Designing a minibinder against an Actinomycetes DNA (cytosine-5-)-methyltransferase

Target methyltransferase: MVDLFAGCGGLTLGVAEAAKANDFAVDVRLAVDFEAAAIRTFKANFPSAKTQVAAVETLFDGDLGSEFTAKELAVARSVGELDVLVGGPPCQGHSSLNNHTRREDPKNRFYLRMARAAEVLRPRVILIENVPAVVHDSEGVVGPATQALAAAGYTVADSTVELVRLGVPQKRRRHVLLGVRAELARDDVDVVAVLEAGTEMRRNLRWAIGDLETKASTAWVDTPSRPSATNAARMQWLIDNDAYDLPNHLRPVCHQGEHSYVSMYGRLNWKEPAQTITSGYGSMGQGRFVHPSLPRTLTPHEAARIQGFPDFFRFDSAVTRTELSVIIGNAVPPALTSTLMARLIAAGVWAELEHAPS

Starting binder, 90 residues: MELKLYRLLAKGKDENEVMEIEGEIQSRIIIEMYGKNFNYSKQLQEFLDSGNEVRAEPDGDDFIIYVLMDEDYEDLLKKIAEEYGLEILD

Computed backbone of the complex, before any changes:
Amino acid sequence: MVDLFAGCGGLTLGVAEAAKANDFAVDVRLAVDFEAAAIRTFKANFPSAKTQVAAVETLFDGDLGSEFTAKELAVARSVGELDVLVGGPPCQGHSSLNNHTRREDPKNRFYLRMARAAEVLRPRVILIENVPAVVHDSEGVVGPATQALAAAGYTVADSTVELVRLGVPQKRRRHVLLGVRAELARDDVDVVAVLEAGTEMRRNLRWAIGDLETKASTAWVDTPSRPSATNAARMQWLIDNDAYDLPNHLRPVCHQGEHSYVSMYGRLNWKEPAQTITSGYGSMGQGRFVHPSLPRTLTPHEAARIQGFPDFFRFDSAVTRTELSVIIGNAVPPALTSTLMARLIAAGVWAELEHAPS
Amino acid sequence: MELKLYRLLAKGKDENEVMEIEGEIQSRIIIEMYGKNFNYSKQLQEFLDSGNEVRAEPDGDDFIIYVLMDEDYEDLLKKIAEEYGLEILD
């Protein structure tokens, strides 16, 4: 498989879990991210993977539908025959170290680099993940990517997936574009049905992090952020009063008002999934991130659990707490690809390979 | 989606100060976008689902705060940057 805009490897972990459950091996032929910290985390968890710190658009530098460049052909030779291409491109600009000069280049429409990579690498399956709003741009990226993939012989569908329905204990939604190379798929593979299958599994915060409430650990991943004195007092008030939301006079002035509700500066509920985890999970100002029972925000370990990462997944390659928060917050829950890949396997996309090594 | 990326240099601030500034930036922008005429329980989810983002990354001994949002809110961001002594990089 190949993972572009790989981050920590959440999409790759989900593919690996689905493959293991179905007696397939996974060979990570290439993982690329612009962020060195993300690639360190990826490599720590997938030590046999070939990894590269690069801008994806420098490896796939040709226009959609054009002749392949020398760089693109070199990448194709290095990768060889490919089953799975996944990626979560930034929707606009680079989300971590944006270079404004890259915004003006048509190749800097990073979403379209995934479609170009599929033209070059010819995966059996391509999956592109993004924010739900990616569909609302009539001349944006989803239409051109779909057209390029269809012209390259892919059956393509897209949908918005609610991760909470997949057993991820957070209210996270993602747009998914899924392409299956039609000449290699069975005739009865229904890509729309794979995306829209009605599987319902729901989990709450008690299930996700309840055992971590009183964990005696000095590990960096088990250490919460240090709040300001003002925010520490707000958190203490929420706990002391068994409240989920601040009273108006304790809110920041910009949040004060009649009939207004905000998700920020709130306490999480044990009986509910979390709000969307972001790189801000350590700050009550960036969301509903106060622990259900303790006057603190979520720890990195708690945030990773809520994202659906198993405890064996290593995040300790991060150098700063800020890097750690970005890696966890930008991660794609593994359940997305573990569910969709399991459905594709069950639909017979690899029927001729089902009992063979990948 | 027509979002613009802003970069704010946070010189001489520690990680905890930067985390609190990220919260102030995000919360003030969200209230400007959604809070005036709406009774939302999901303002943050709509902000995130639209592709908006506020996060910081280390830059040597300093930090860069990245703000990805609609440029209609640029004047508010400039005001916040001045209040916290942040330099807008362009």

The site consists mostly of target loops and helices. The binder's first helix meets target Ser228, His255, Gln286 and Thr322, its second helix meets target Arg173 and Thr276, and its strands face target Glu35, Ser96 and Val326. All structures and binding changes here come from computational modelling, not measurement. Mutated residues always belong to the binder, and their contact partners to the target.

1. Binder Met1 rests against target Cys91, Val131 and Ala133 and makes a backbone hydrogen bond to Asp137, while Leu68 grazes Cys91 and Gln92. What does M1L+L68I do? It is predicted to strengthen binding and becomes the running best. Leu1 keeps only Cys91 and Ala133, Ile68 remains peripheral, and binder Tyr40 gains contact with His259 and Ser260. The mutated residues' own contacts do not explain the gain.

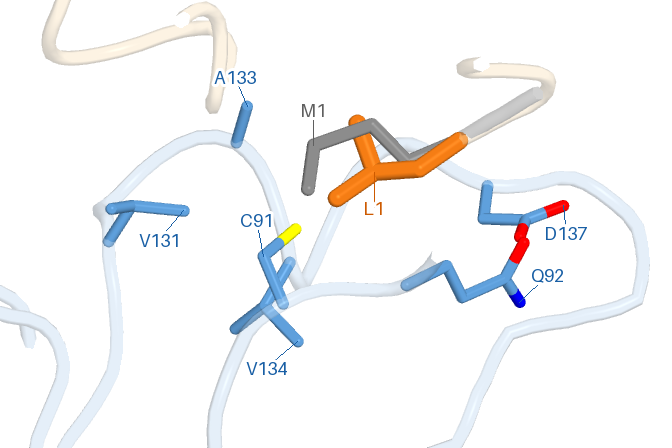
M1L is shown with the old side chain gray, the new one orange, and target residues including Cys91, Val131 and Ala133 blue. Throughout, dashed lines are the polar contacts of just the one model drawn; some don't hold up in repeat predictions, and the text doesn't count them.

2. How does L3M+L48V fare, when Leu3 has no stable partner and Leu48, on the second helix, touches target Thr276 and Thr278? Predicted binding is improved, and both mutations are kept. Met3 brushes Gln92, Val48 retains Thr276, and binder Leu44 and Asp49 gain packing against Phe289 and Arg173, though some contacts elsewhere disappear. The smaller valine may let its helix settle better, but neither mutation is tested alone.

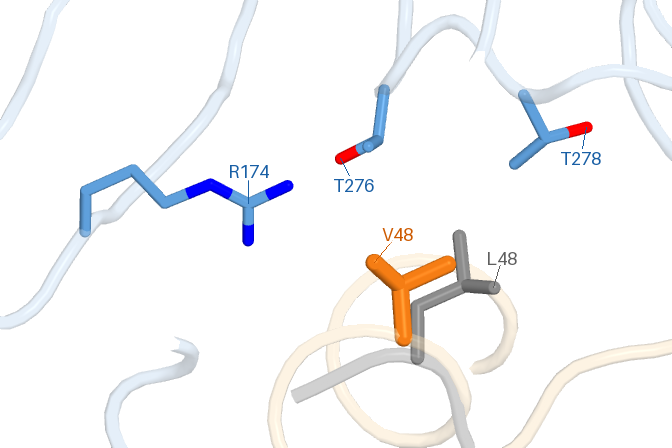
L48V is shown with target Arg174, Thr276 and Thr278.

3. Loop residue Gly35 of the binder makes no lasting contact, and Glu57, on the second strand, lies near the like charge of target Glu35. What follows from G35L+E57D? Affinity is expected to fall sharply, so the running best stands. Leu35 meets Tyr261, Asp57 has no stable partner, and the binder sits differently. Losing a flexible glycine could be responsible, although the aspartate cannot be ruled out.

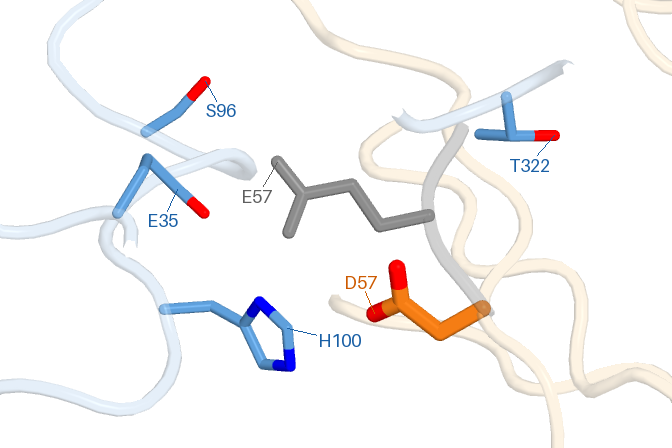
E57D is shown with target Glu35, Ser96, His100 and Thr322.

4. What about L1M+I31V+L44E+Y66V? Leu1 now lacks a stable contact, Ile31 touches target His255 and Tyr261, Leu44 touches Phe289 and bonds through its backbone to Ser263, and Tyr66 hydrogen-bonds to Ser96. Predicted binding is essentially unchanged, and the set is dropped. Glu44 hydrogen-bonds to Ser263 and the Met264 backbone, Val31 trades Tyr261 for Cys254, and Val66 loses Ser96. Gains and losses may cancel.

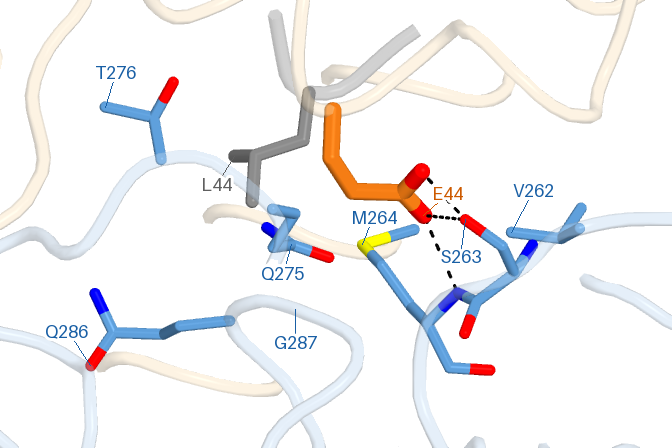
L44E is shown with target Ser263, Met264 and Gln275.

5. Neither Lys4, on the first strand, nor terminal Asp90 holds on to the target. Does K4L+D90E matter? The design is about level by the score and is not kept. Leu4 only skims His100 and Arg102, and Glu90 skims Leu97 and His100, probably too lightly to contribute.

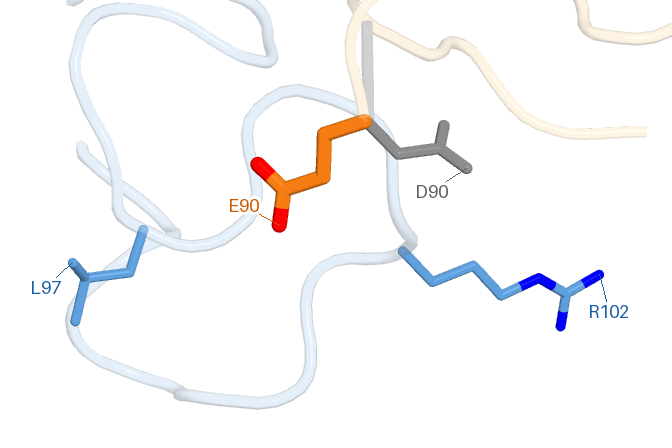
D90E is shown with target Leu97 and Arg102.

6. Glu2 has no stable partner, while Met19, on the first helix, lies against target Ser225 and Ser283. What does E2Q+M19H bring? Expected affinity hardly moves, and the running best stays. Gln2 remains unengaged, and His19 exchanges the methionine's packing for a hydrogen bond to Thr322, apparently an even trade.

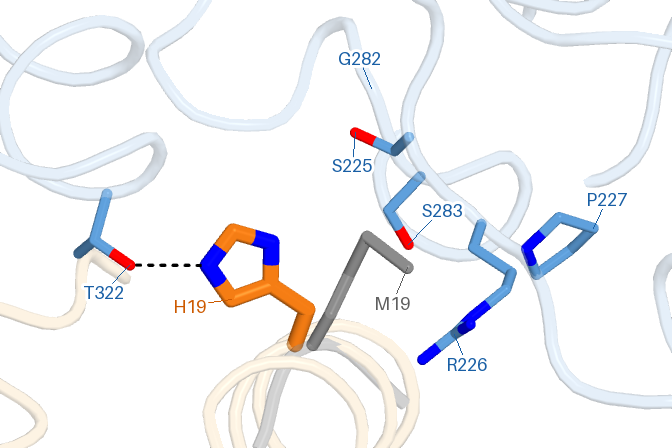
M19H is shown with target Ser225, Ser283 and Thr322.

7. What happens with E22S+I31V+R55Y+E57Y? Glu22 grazes target Gln286, Ile31 touches His255 and Tyr261, Arg55 touches Val326 and bonds to the Ser95 backbone, and Glu57 still faces Glu35. The set is expected to enhance affinity and becomes the running best. Tyr57 hydrogen-bonds to Glu35 and packs against it, Glu323 and Val326, while Tyr55 covers Ser96 and Val326. Val31 meets Cys254 and His255, and Ser22 stays marginal. Replacing charge repulsion with a hydrogen bond and aromatic packing is a plausible cause, though the mutations share the credit.

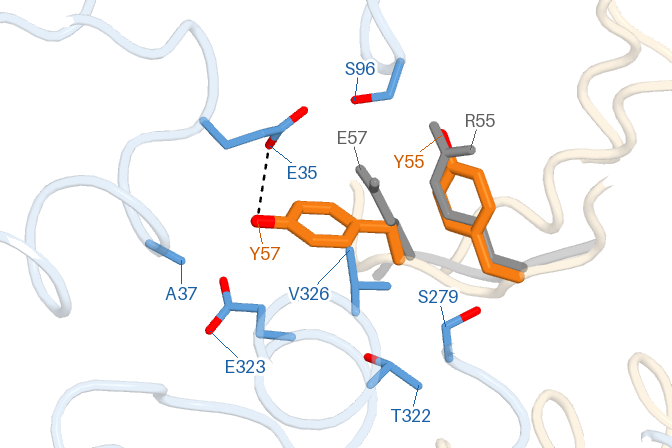
E57Y and R55Y are shown with target Glu35, Ser96, Glu323 and Val326.

8. Glu2 and Leu89 lack stable partners, loop residue Lys36 brushes target His259 and Tyr261, and Pro58 rests on Glu323. How does E2S+K36R+P58I+L89V compare? Predicted binding is much the same, so nothing carries forward. Arg36 grazes Val253, Cys254 and His259, and Ile58 grazes Thr320 and Thr322, suggesting tolerant positions at the rim.

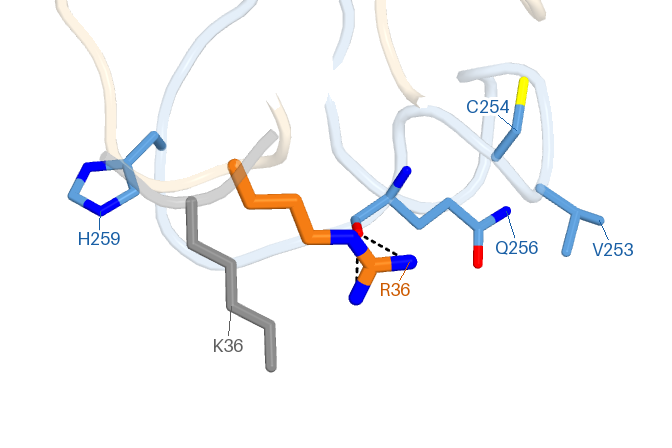
K36R is shown with target Val253, Cys254 and His259.

9. What is the effect of E2S+D49E+L89M+D90E? Of these residues only Asp49 engages the target, through a salt bridge to Arg173, packing against Pro132 and a backbone hydrogen bond with Ala133. No real change in affinity is predicted, and the running best remains. Glu49 preserves these interactions and also leans on Arg173, so either acidic side chain seems to serve.

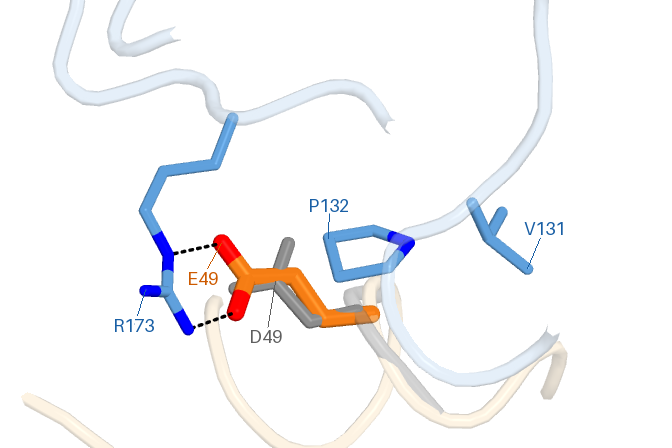
D49E is shown with target Val131, Pro132 and Arg173.

10. Val31 touches target Cys254 and His255, Tyr57 bonds to Glu35, Ile68 brushes Gln92, and Asp90 is unengaged. Where does V31I+Y57E+I68L+D90N lead? It is inferior by the score and is discarded. Glu57 again puts a negative charge beside Glu35, without the ring's packing, and Ile31 keeps only His255. Contacts at positions 68 and 90 are unaltered. This supports a role for Tyr57 without isolating it.

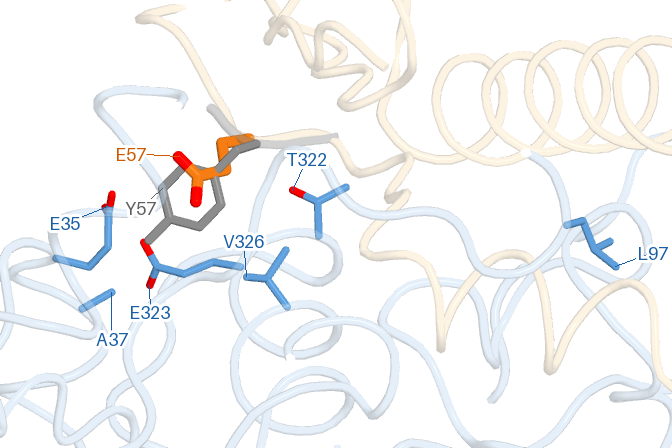
Y57E is shown with target Glu35, Glu323 and Val326.

11. How does S22K+V48Q+V54L+A56N fare? Ser22 grazes target Gln286, the Val54 backbone bonds to that same residue, Val48 touches Thr276, and Ala56 touches Thr322. The set is predicted to weaken binding greatly and is dropped. Lys22 packs against Gln286, Gln48 adds Thr278 and Asn56 hydrogen-bonds to Thr322, but the backbone bond at position 54 switches to Ser279. Binder Glu15 loses its packing against Thr320, and Met19 loses Arg321 and Thr322, so the larger side chains may push the first helix away.

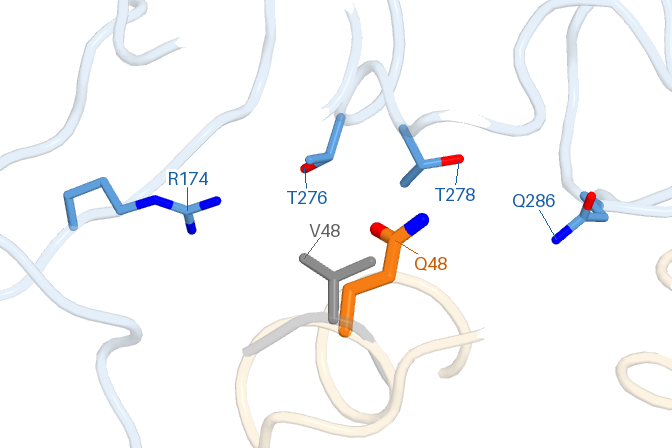
V48Q is shown with target Arg174, Thr276, Thr278 and Gln286.

12. Arg7 skims target His100, Asn16 touches Arg226, Ser27 nestles among His255, Met264 and Tyr265, and Asp49 pairs with Arg173. What comes of R7N+N16Y+S27W+D49M? Predicted binding is greatly reduced, leaving the running best in place. Asn7 has no stable partner and Tyr16 adds Ser225. Met49 forfeits the salt bridge, while Trp27 loses Tyr265 and the backbone bond to His255. The lost charge pair and crowding at position 27 are both plausible causes.

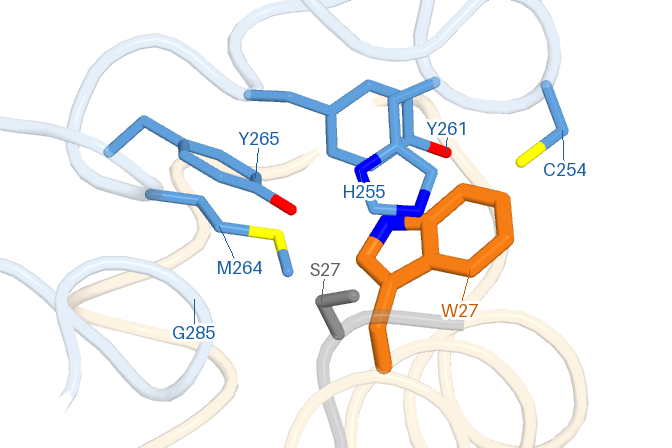
S27W is shown with target His255, Met264 and Tyr265.

13. On the first helix, Gly23 lightly touches target Tyr265, Ser283, Gly285 and Gln286, and Val31 meets Cys254 and His255. What does G23Y+V31W do? It is far inferior by the score and is not kept. Tyr23 contacts Gly280, Ser283 and Gln286, and Trp31 contacts His255 and Tyr261, but binder Glu15, Asn16 and Met19 each lose packing. The bulky rings probably keep the helix from seating closely.

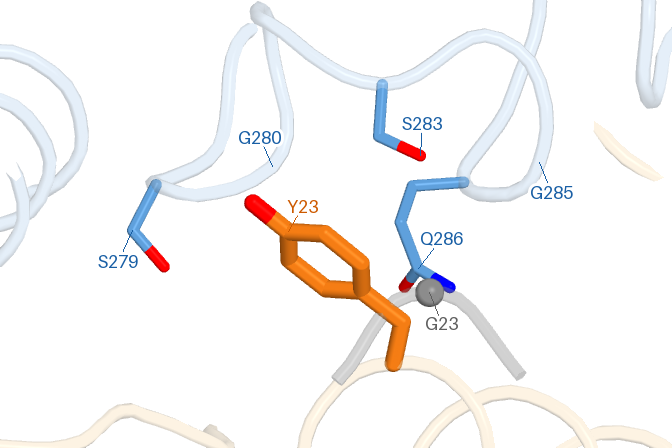
G23Y is shown with target Gly280, Ser283, Gly285 and Gln286.

The overall best comes from trial 7 and carries M1L+L3M+E22S+I31V+L48V+R55Y+E57Y+L68I. Its interface is modelled with confidence, and it is predicted to bind far better than the starting design.

Final binder: LEMKLYRLLAKGKDENEVMEISGEIQSRIIVEMYGKNFNYSKQLQEFVDSGNEVYAYPDGDDFIIYVIMDEDYEDLLKKIAEEYGLEILD

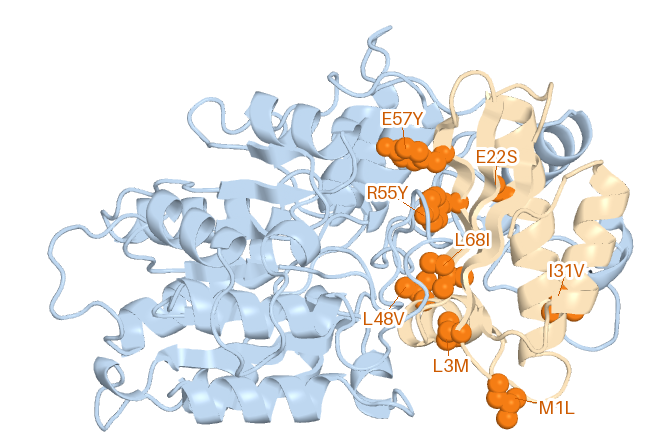
The final complex is shown with the target pale blue, the binder pale orange, and side chains that differ from the start as orange spheres.

The predictions favor a closely seated first helix, with binder Glu15 and Met19 against target Arg321 and Thr322, and polar Glu20 and Gln26 hydrogen-bonding to target Ser228 and Gln286, respectively. Small residues appear to suit binder positions 23 and 27, and valine position 31. On the second helix, they favor a compact Val48 against target Thr276 and an acid at 49 to pair with target Arg173. On the second strand, they favor tyrosines at 55 and 57 over target Val326, alongside a compact Val54 and Ala56. Although mutations are only compared in groups, the predictions argue against an acid facing target Glu35, losing the charge at 49 or the binder's Gly35, and adding bulk where the binder already lies close to the target.